Mutating a nanobody against a bacterial helix-turn-helix domain

The target is the XRE-family HTH domain of a DNA-binding transcriptional regulator from Bittarella massiliensis.

Target sequence: MDRFKRVAVQFGLRLRLAREARGLTQEKMAELCGISPRHYHNLENGHTNPSLATALRISSQLGFSLDSLREEVM

Starting nanobody (both chains are numbered sequentially): QVQLVESGGGLVQAGGSLRLSCAVSGRTSNIAYMGWFRQAPGKEREFVATILLSDDSTLYADSVKGRFTISRDTAKNMVFLQMNSLKIEDTALYYCAVVRPVYDSSGYYLGFKTYWGQGTQVTVSS

Here is the predicted structure of the unmutated complex.
């Protein structure tokens, strides 16, 4: 699996954990994140990468760090 | 296959403590995270705590923060939940869970799959 797919998977994992901790559905989490439910689903399941702006906004909003993701792009 | 066996449940008085254990066996490689969920009668299963295997970071439901601690033993593929200051509202069937990535025969990433144990009952009395 190439490094960009690994980043997408790890970002999606962080989204899933944040959603589960809040007890939210994917639809309500998409609303919270300000993106469409279809886009949220793809992000959470690691099928697409977020833009840098989206990753920074959502990670800050949900309170998780992007630091562990840096190793995946090396 | 992944097999999960919970233990440590029981009857305890409010304010008391219990420690749950989950032994994970079978295909234990590439686990993304391990965690605990619970389900009270008539309610949906709810998140309790997880530990992410990549960096051991932990996450807790607000209702258990400060009272419950998740930990793991990497050598033995075990995950634990230390439950302190138990409340009647903590009464539930507690499930161990493991999440792994899934791929098709071509190596295409399909998403994450959750494997569940049978659950262990925790009953908190006044």
């Amino acid at each position: 699996m190439d490094r960009f797919k690994r980043v997408a998977v790890q970002f999606g994992l962080r989204l899933r954990l944040a959603r589960e901790a809040r007890g939210l559905t994917q639809e309500k989490m998409a609303e919270l994140c300000g993106i469409s439910p279809r886009h949220y689903h793809n992000l959470e399941n690691g099928h697409t990468n977020p833009s840098l702006a989206t990753a920074l906004r959502i990670s800050s909003q949900l309170g998780f760090s992007l630091d562990s993701l840096r190793e995946e792009v090396m | 296959q992944v097999q999960l066996v919970e233990s440590g449940g029981g009857l305890v008085q409010a304010g008391g403590s219990l420690r749950l254990s989950c032994a994970v066996s079978g295909r234990t490689s590439n686990i993304a995270y391990m965690g605990w969920f619970r389900q009270a009668p008539g309610k949906e299963r709810e998140f309790v705590a997880t530990i992410l295997l990549s960096d051991d970071s932990t996450l807790y439901a607000d209702s258990v923060k400060g009272r419950f601690t998740i930990s793991r033993d990497t050598a033995k593929n075990m995950v634990f939940l230390q439950m302190n200051s138990l409340k009647i509202e903590d009464t539930a069937l507690y499930y161990c869970a493991v999440v792994r990535p899934v791929y098709d025969s071509s190596g295409y990433y399909l998403g994450f799959k959750t494997y569940w144990g049978q659950g262990t009952q925790v009953t908190v009395s006044s």

All structures and outcomes here are computed predictions, not measurements.

Round 1 makes A32→F in CDR1 and L52→F in CDR2, and the binder is predicted to hold the target more firmly. The starting design has no reliable placement, but now F32 rests against target V9, Q10 and L13, and F52 against target R14 and L17. The rings probably supply broad nonpolar surfaces to cover this helical face, though their separate shares are unknown. This becomes the running best.

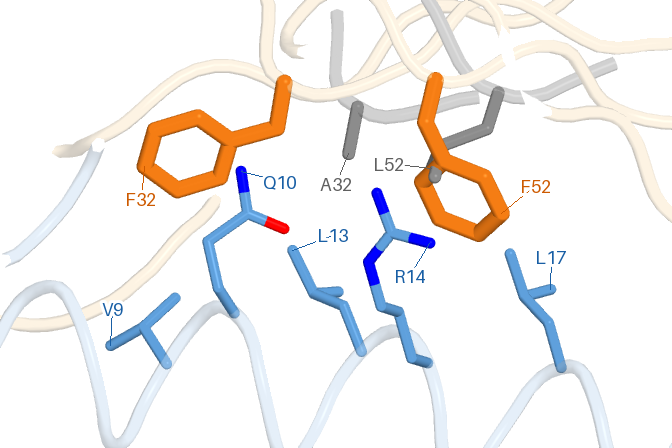
A32→F and L52→F beside target V9, Q10, L13, R14 and L17, with old side chains gray, new ones orange and target residues blue. Throughout, dashed lines are the polar contacts of just the one model drawn; the discussion ignores those that don't recur across predictions.

Round 2 tries Y109→F in CDR3, which is predicted to be beneficial for binding. Y109 lay against target K5 and V9. F109 keeps both, adds target R6 and hydrogen-bonds through its backbone to target D2. Binder F112 also gains target V9 and Q10, while binder S54, D55 and S57 lose their polar links to target R14. Closer CDR3 packing seems to outweigh that loss, and the mutation is kept.

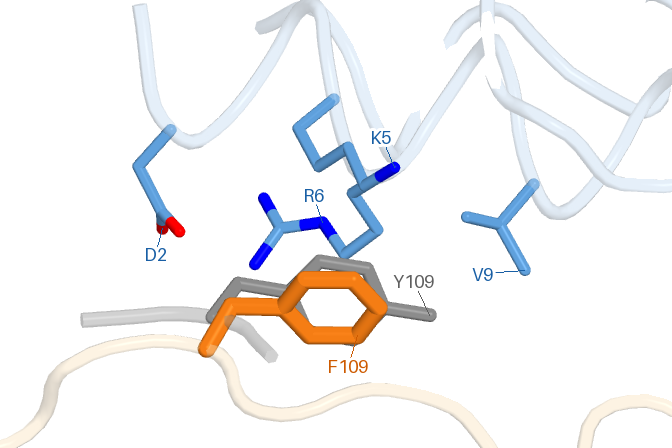
Y109→F, overlaid near target D2, K5, R6 and V9.

Round 3 brings P101→L and F112→L, both in CDR3, and the predicted affinity rises. P101 had no lasting contact, whereas L101 reaches target Q10. L112 gives up that glutamine but stays on target V9 and L13. Binder F32 gains target L69, and binder Y33 gains target L13. The two leucines may share this surface more comfortably, and both carry forward.

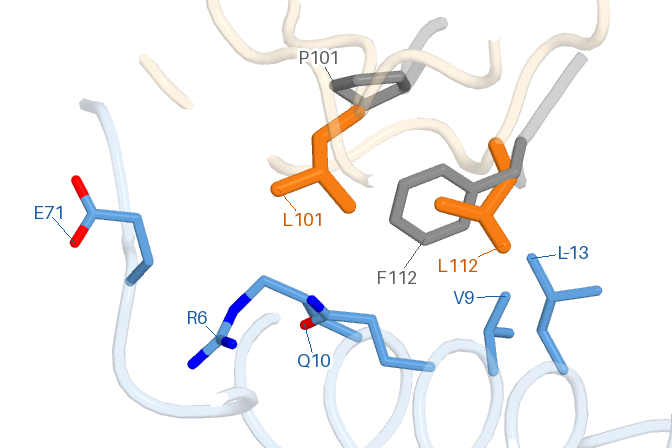
F112→L and P101→L near target R6, V9, Q10 and L13.

Round 4 combines Y33→F, F52→L and L101→R, and the modelled binder holds the target far less firmly. No dependable pose remains. Previously, Y33 in CDR1 covered target L13 and L17, F52 covered target R14 and L17, and L101 met target Q10. Losing the ring at 52 or bringing a positive charge toward an arginine-rich helix could each hurt. The running best stands.

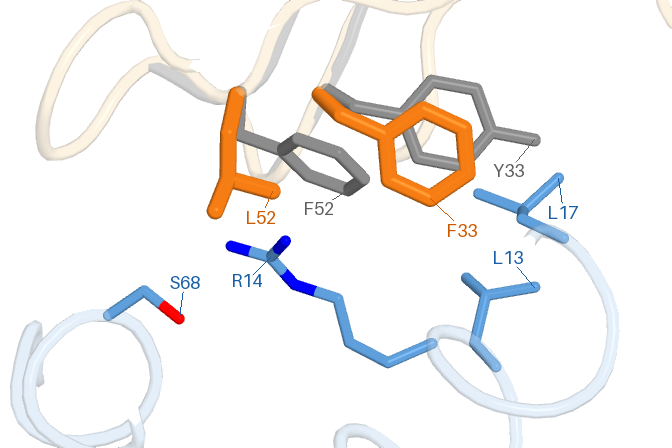
Y33→F and F52→L, overlaid near target L13, R14, L17 and S68.

In round 5, Y33→R with F52→Y is predicted to be strongly detrimental. The binder adopts a different pose: R33 forms a salt bridge with target E31, and Y52 lies on target S36 and P37. Both have left the patch around target L17, which may be a poor home for an added charge or hydroxyl. A new salt bridge need not mean a better design, and the pair is dropped.

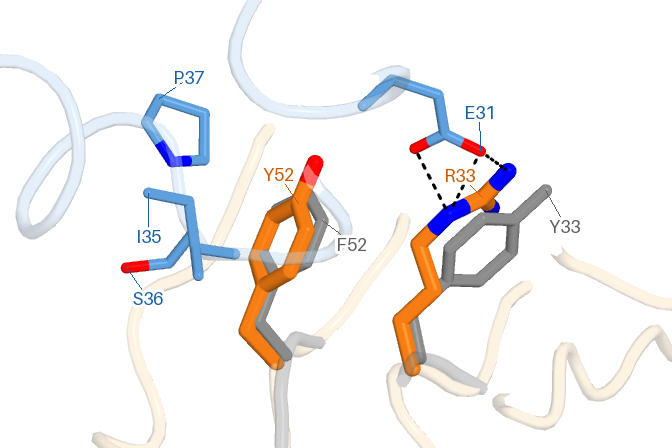
F52→Y and Y33→R, overlaid near target E31, I35, S36 and P37.

With Y103→N and F109→Q in round 6, the computed affinity falls steeply. Y103 in CDR3 had leaned on target V73 and M74, and F109 on target K5 and R6, with its backbone bonded to target D2. Neither amide finds a stable partner, and the pose shifts. Binder D55 and S57 regain target R14, but this apparently cannot make up for two lost rings. Neither mutation is kept.

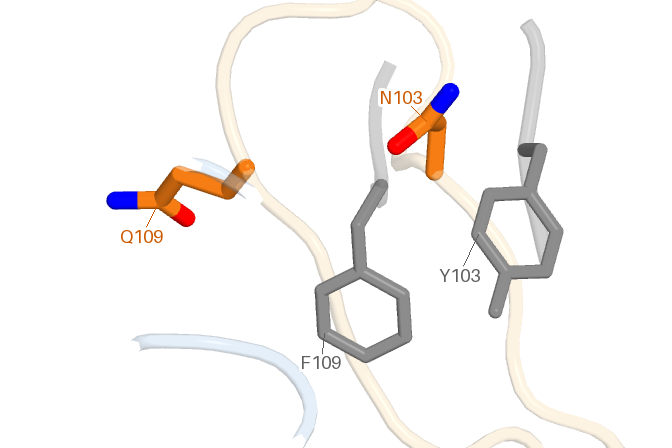
F109→Q and Y103→N, overlaid, with no target residue close enough to draw.

Round 7 tests F52→Q and D55→N in CDR2, and the predicted hold is far weaker. The binder can no longer be placed with confidence. D55 only grazed target S68, so the likelier cause is the loss of F52 from target R14 and L17, although removing a negative charge near that arginine may contribute. The running best is unchanged.

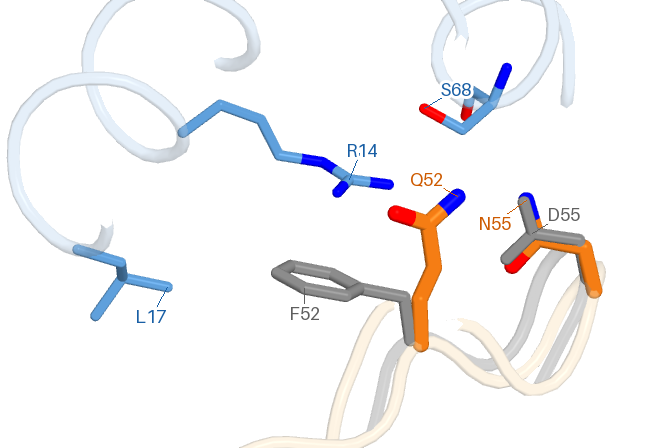
F52→Q and D55→N, overlaid near target R14, L17 and S68.

Round 8 makes F52→S alone, which is computed to be highly detrimental to binding. Again the pose is unresolved, and this time one mutation is responsible. Serine is presumably too small and polar to cover target L17 and the hydrocarbon stem of target R14. F52 stays.

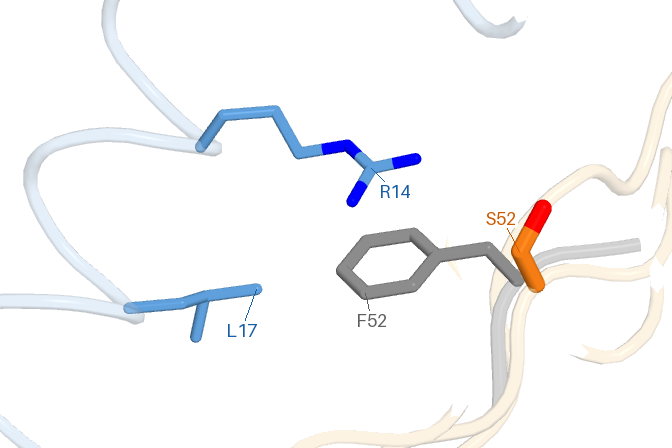
F52→S, overlaid near target R14 and L17.

Round 9 introduces F32→L, S57→N and L59→P, and the predicted affinity drops sharply. No convincing complex forms. F32 had spanned target Q10, L13, R14 and L69, L59 in CDR2 had covered target L17 and A21, and S57 only brushed target R14. Two packing residues change at once, and proline may also distort the backbone, so the cause cannot be singled out. All three are discarded.

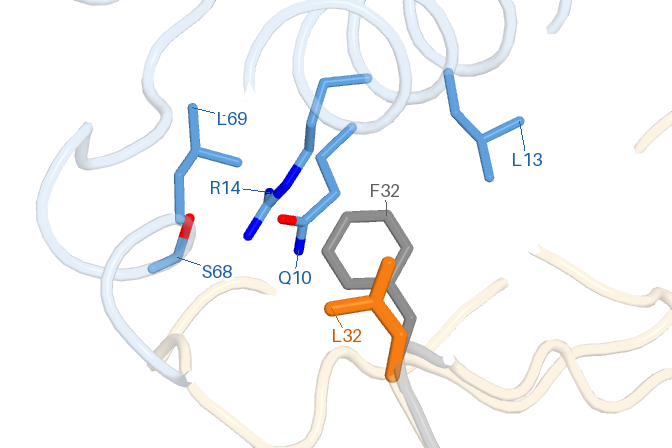
F32→L, overlaid near target Q10, L13, R14 and L69.

With F32→M and Y108→W in round 10, the binder is predicted to hold the target about as firmly. M32 retains target Q10 and L13 but lets go of target R14 and L69. In CDR3, W108 touches target M1 where Y108 touched target D2. A long, flexible nonpolar chain seems able to stand in for the ring at 32, at least in this pairing. The running best stays.

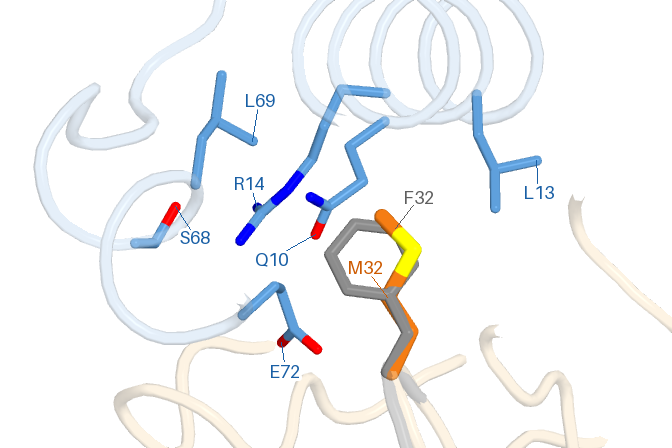
F32→M near target Q10, L13, R14 and L69.

Round 11 pairs F32→A with Y33→E, a combination modelled as severely detrimental. The binder has no settled position. Alanine probably cannot fill the space F32 occupied beside target Q10 and L13, and glutamate would put a charge where Y33 met target L13 and L17. Both are set aside.

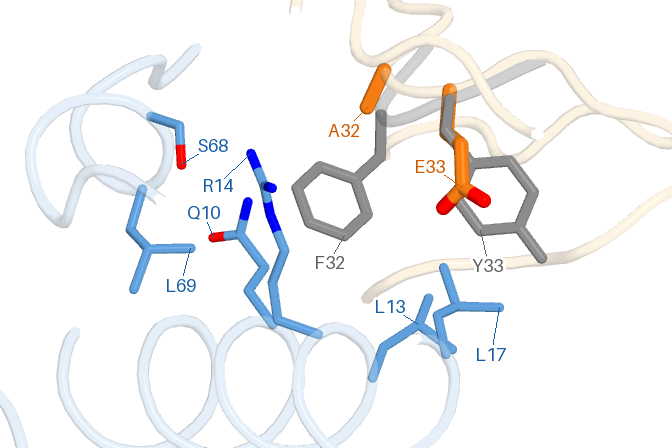
F32→A and Y33→E, overlaid near target Q10, L13, R14 and L17.

In round 12, with Y33→N, L110→I and L112→I, the predicted affinity rises. N33 just skims target L17, where Y33 covered both that leucine and target L13. I110 loses a faint touch on target K5, and I112 keeps target L13 but releases target V9. Binder F32 leaves target L69, while binder D55 recovers its salt bridge with target R14. That bridge may help, but the mutated residues' own contacts do not explain the gain. All three join the running best.

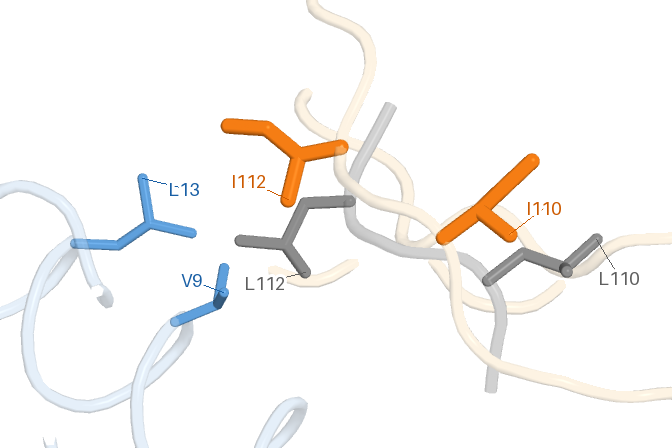
L112→I and L110→I near target V9 and L13.

Round 13 applies F109→Y and I112→L, and the modelled binder holds the target less firmly. The pose slides. Y109 keeps target K5 and V9 but trades target D2 and R6 for target H47 and a hydrogen bond to the backbone of target N45. L112 leaves target L13 for target R16 and N45. Binder D62 loses its backbone bond to target A21, and binder F32 and L101 lose target Q10. The new contacts seem a poor exchange, and the pair is dropped.

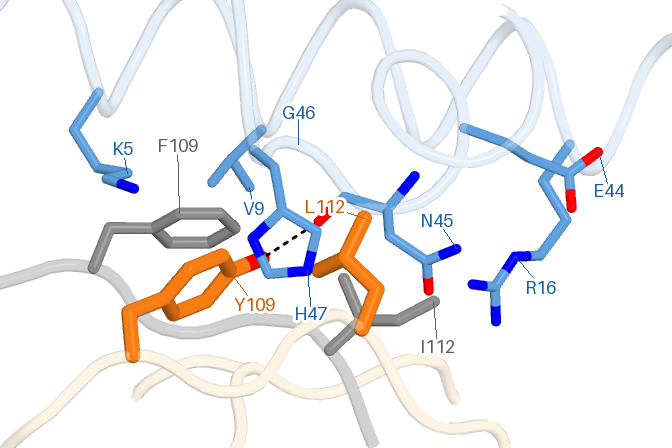
F109→Y and I112→L, overlaid near target K5, V9, R16, N45 and H47.

Round 14 makes N30→S, R100→A and I112→L, which together are predicted to be detrimental. Binder positions 30 and 100 have no persistent target contact before or after. L112 adds target V9 to target L13, and binder V99 gains target L13. These extra contacts do not account for a decline, which might instead reflect loop shape. The running best holds.

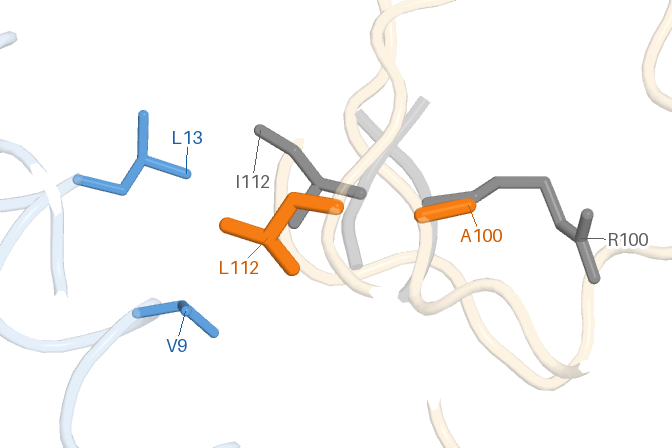
I112→L and R100→A near target V9 and L13.

With F32→G and I112→L in round 15, the expected affinity falls. G32 hardly reaches target L13 and loses target Q10, while L112 moves from target L13 to target R16. As the pose shifts, binder F37 gains target E20, but binder D62, L101 and F109 lose target A21, Q10 and R6, respectively. Less cover over target L13 may let the binder slip. Neither mutation is retained.

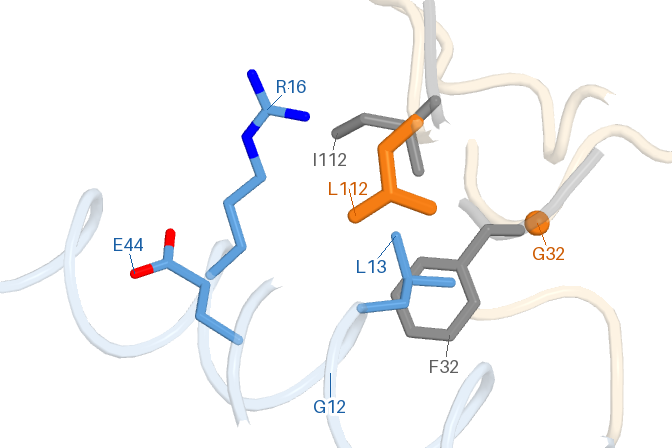
I112→L and F32→G, overlaid near target G12, L13, R16 and E44.

Round 16 tries R100→A with F109→Y, and the predicted hold is about the same. Position 100 still makes no regular contact. Y109 lies on target M1 and K5, giving up target D2, R6 and V9. Binder L101 and I112 lose their packing, but binder F32, N33 and T50 gain target V9, L13 and L17, respectively, perhaps in compensation. The advantage of phenylalanine at 109 thus appears to depend on context. The running best is retained.

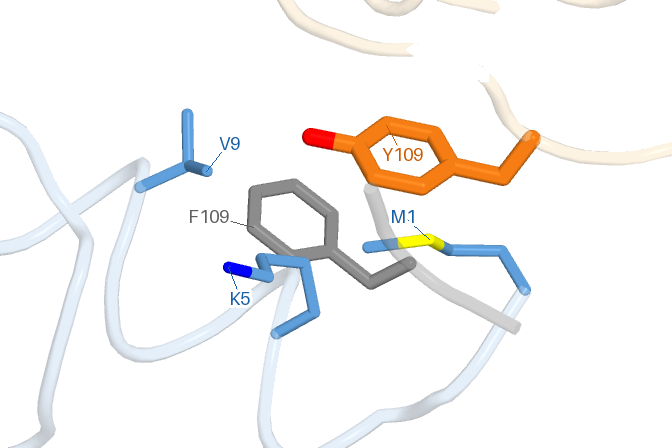
F109→Y, overlaid near target M1, K5 and V9.

The best design overall comes from round 12 and carries A32→F, Y33→N, L52→F, P101→L, Y109→F, L110→I and F112→I. It has a confidently modelled interface and is predicted to bind far better than the start.

Final sequence: QVQLVESGGGLVQAGGSLRLSCAVSGRTSNIFNMGWFRQAPGKEREFVATIFLSDDSTLYADSVKGRFTISRDTAKNMVFLQMNSLKIEDTALYYCAVVRLVYDSSGYFIGIKTYWGQGTQVTVSS

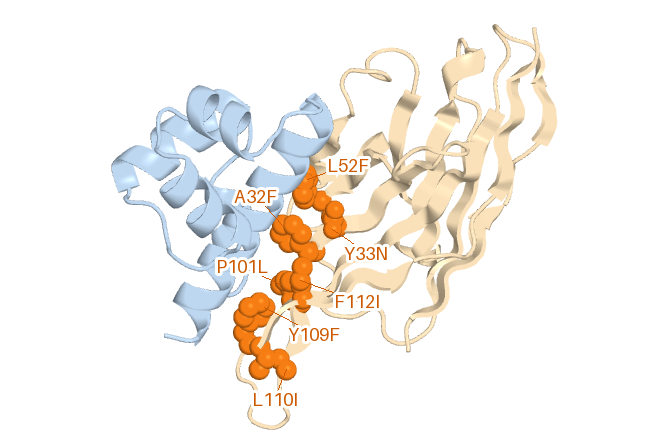
The final complex, with the target pale blue, the binder pale orange and side chains that differ from the start as orange spheres.

The predictions favor nonpolar cover along the target's helical face from K5 to A21. The clearest preference is for phenylalanine at binder position 52, over target R14 and L17: serine alone loses the pose, and every combination with another residue there fares badly. Position 32 favors a large nonpolar side chain over target Q10 and L13, either phenylalanine or possibly methionine. Position 109 favors a ring near target K5, R6 and V9, with phenylalanine ahead of or level with tyrosine. Binder L101 and I112 add aliphatic cover on target Q10 and L13. Every return to leucine at 112 does worse, though it is never tested alone.

Binder L59 and framework F47 extend the packing over target L17 and A21. Polar links complete the modelled interface: binder D55 pairs with target R14, S54 bonds to the backbone of target S68, and the backbones of binder D62 and F109 meet target A21 and D2. Binder position 33 accepts a small neutral amide.

The predictions argue against shrinking F52 or making it polar. On the weaker evidence of combined mutations, they also discourage tiny residues at binder position 32, charges at 33 or 101, proline at 59, and replacing the rings at 103 and 109 with amides.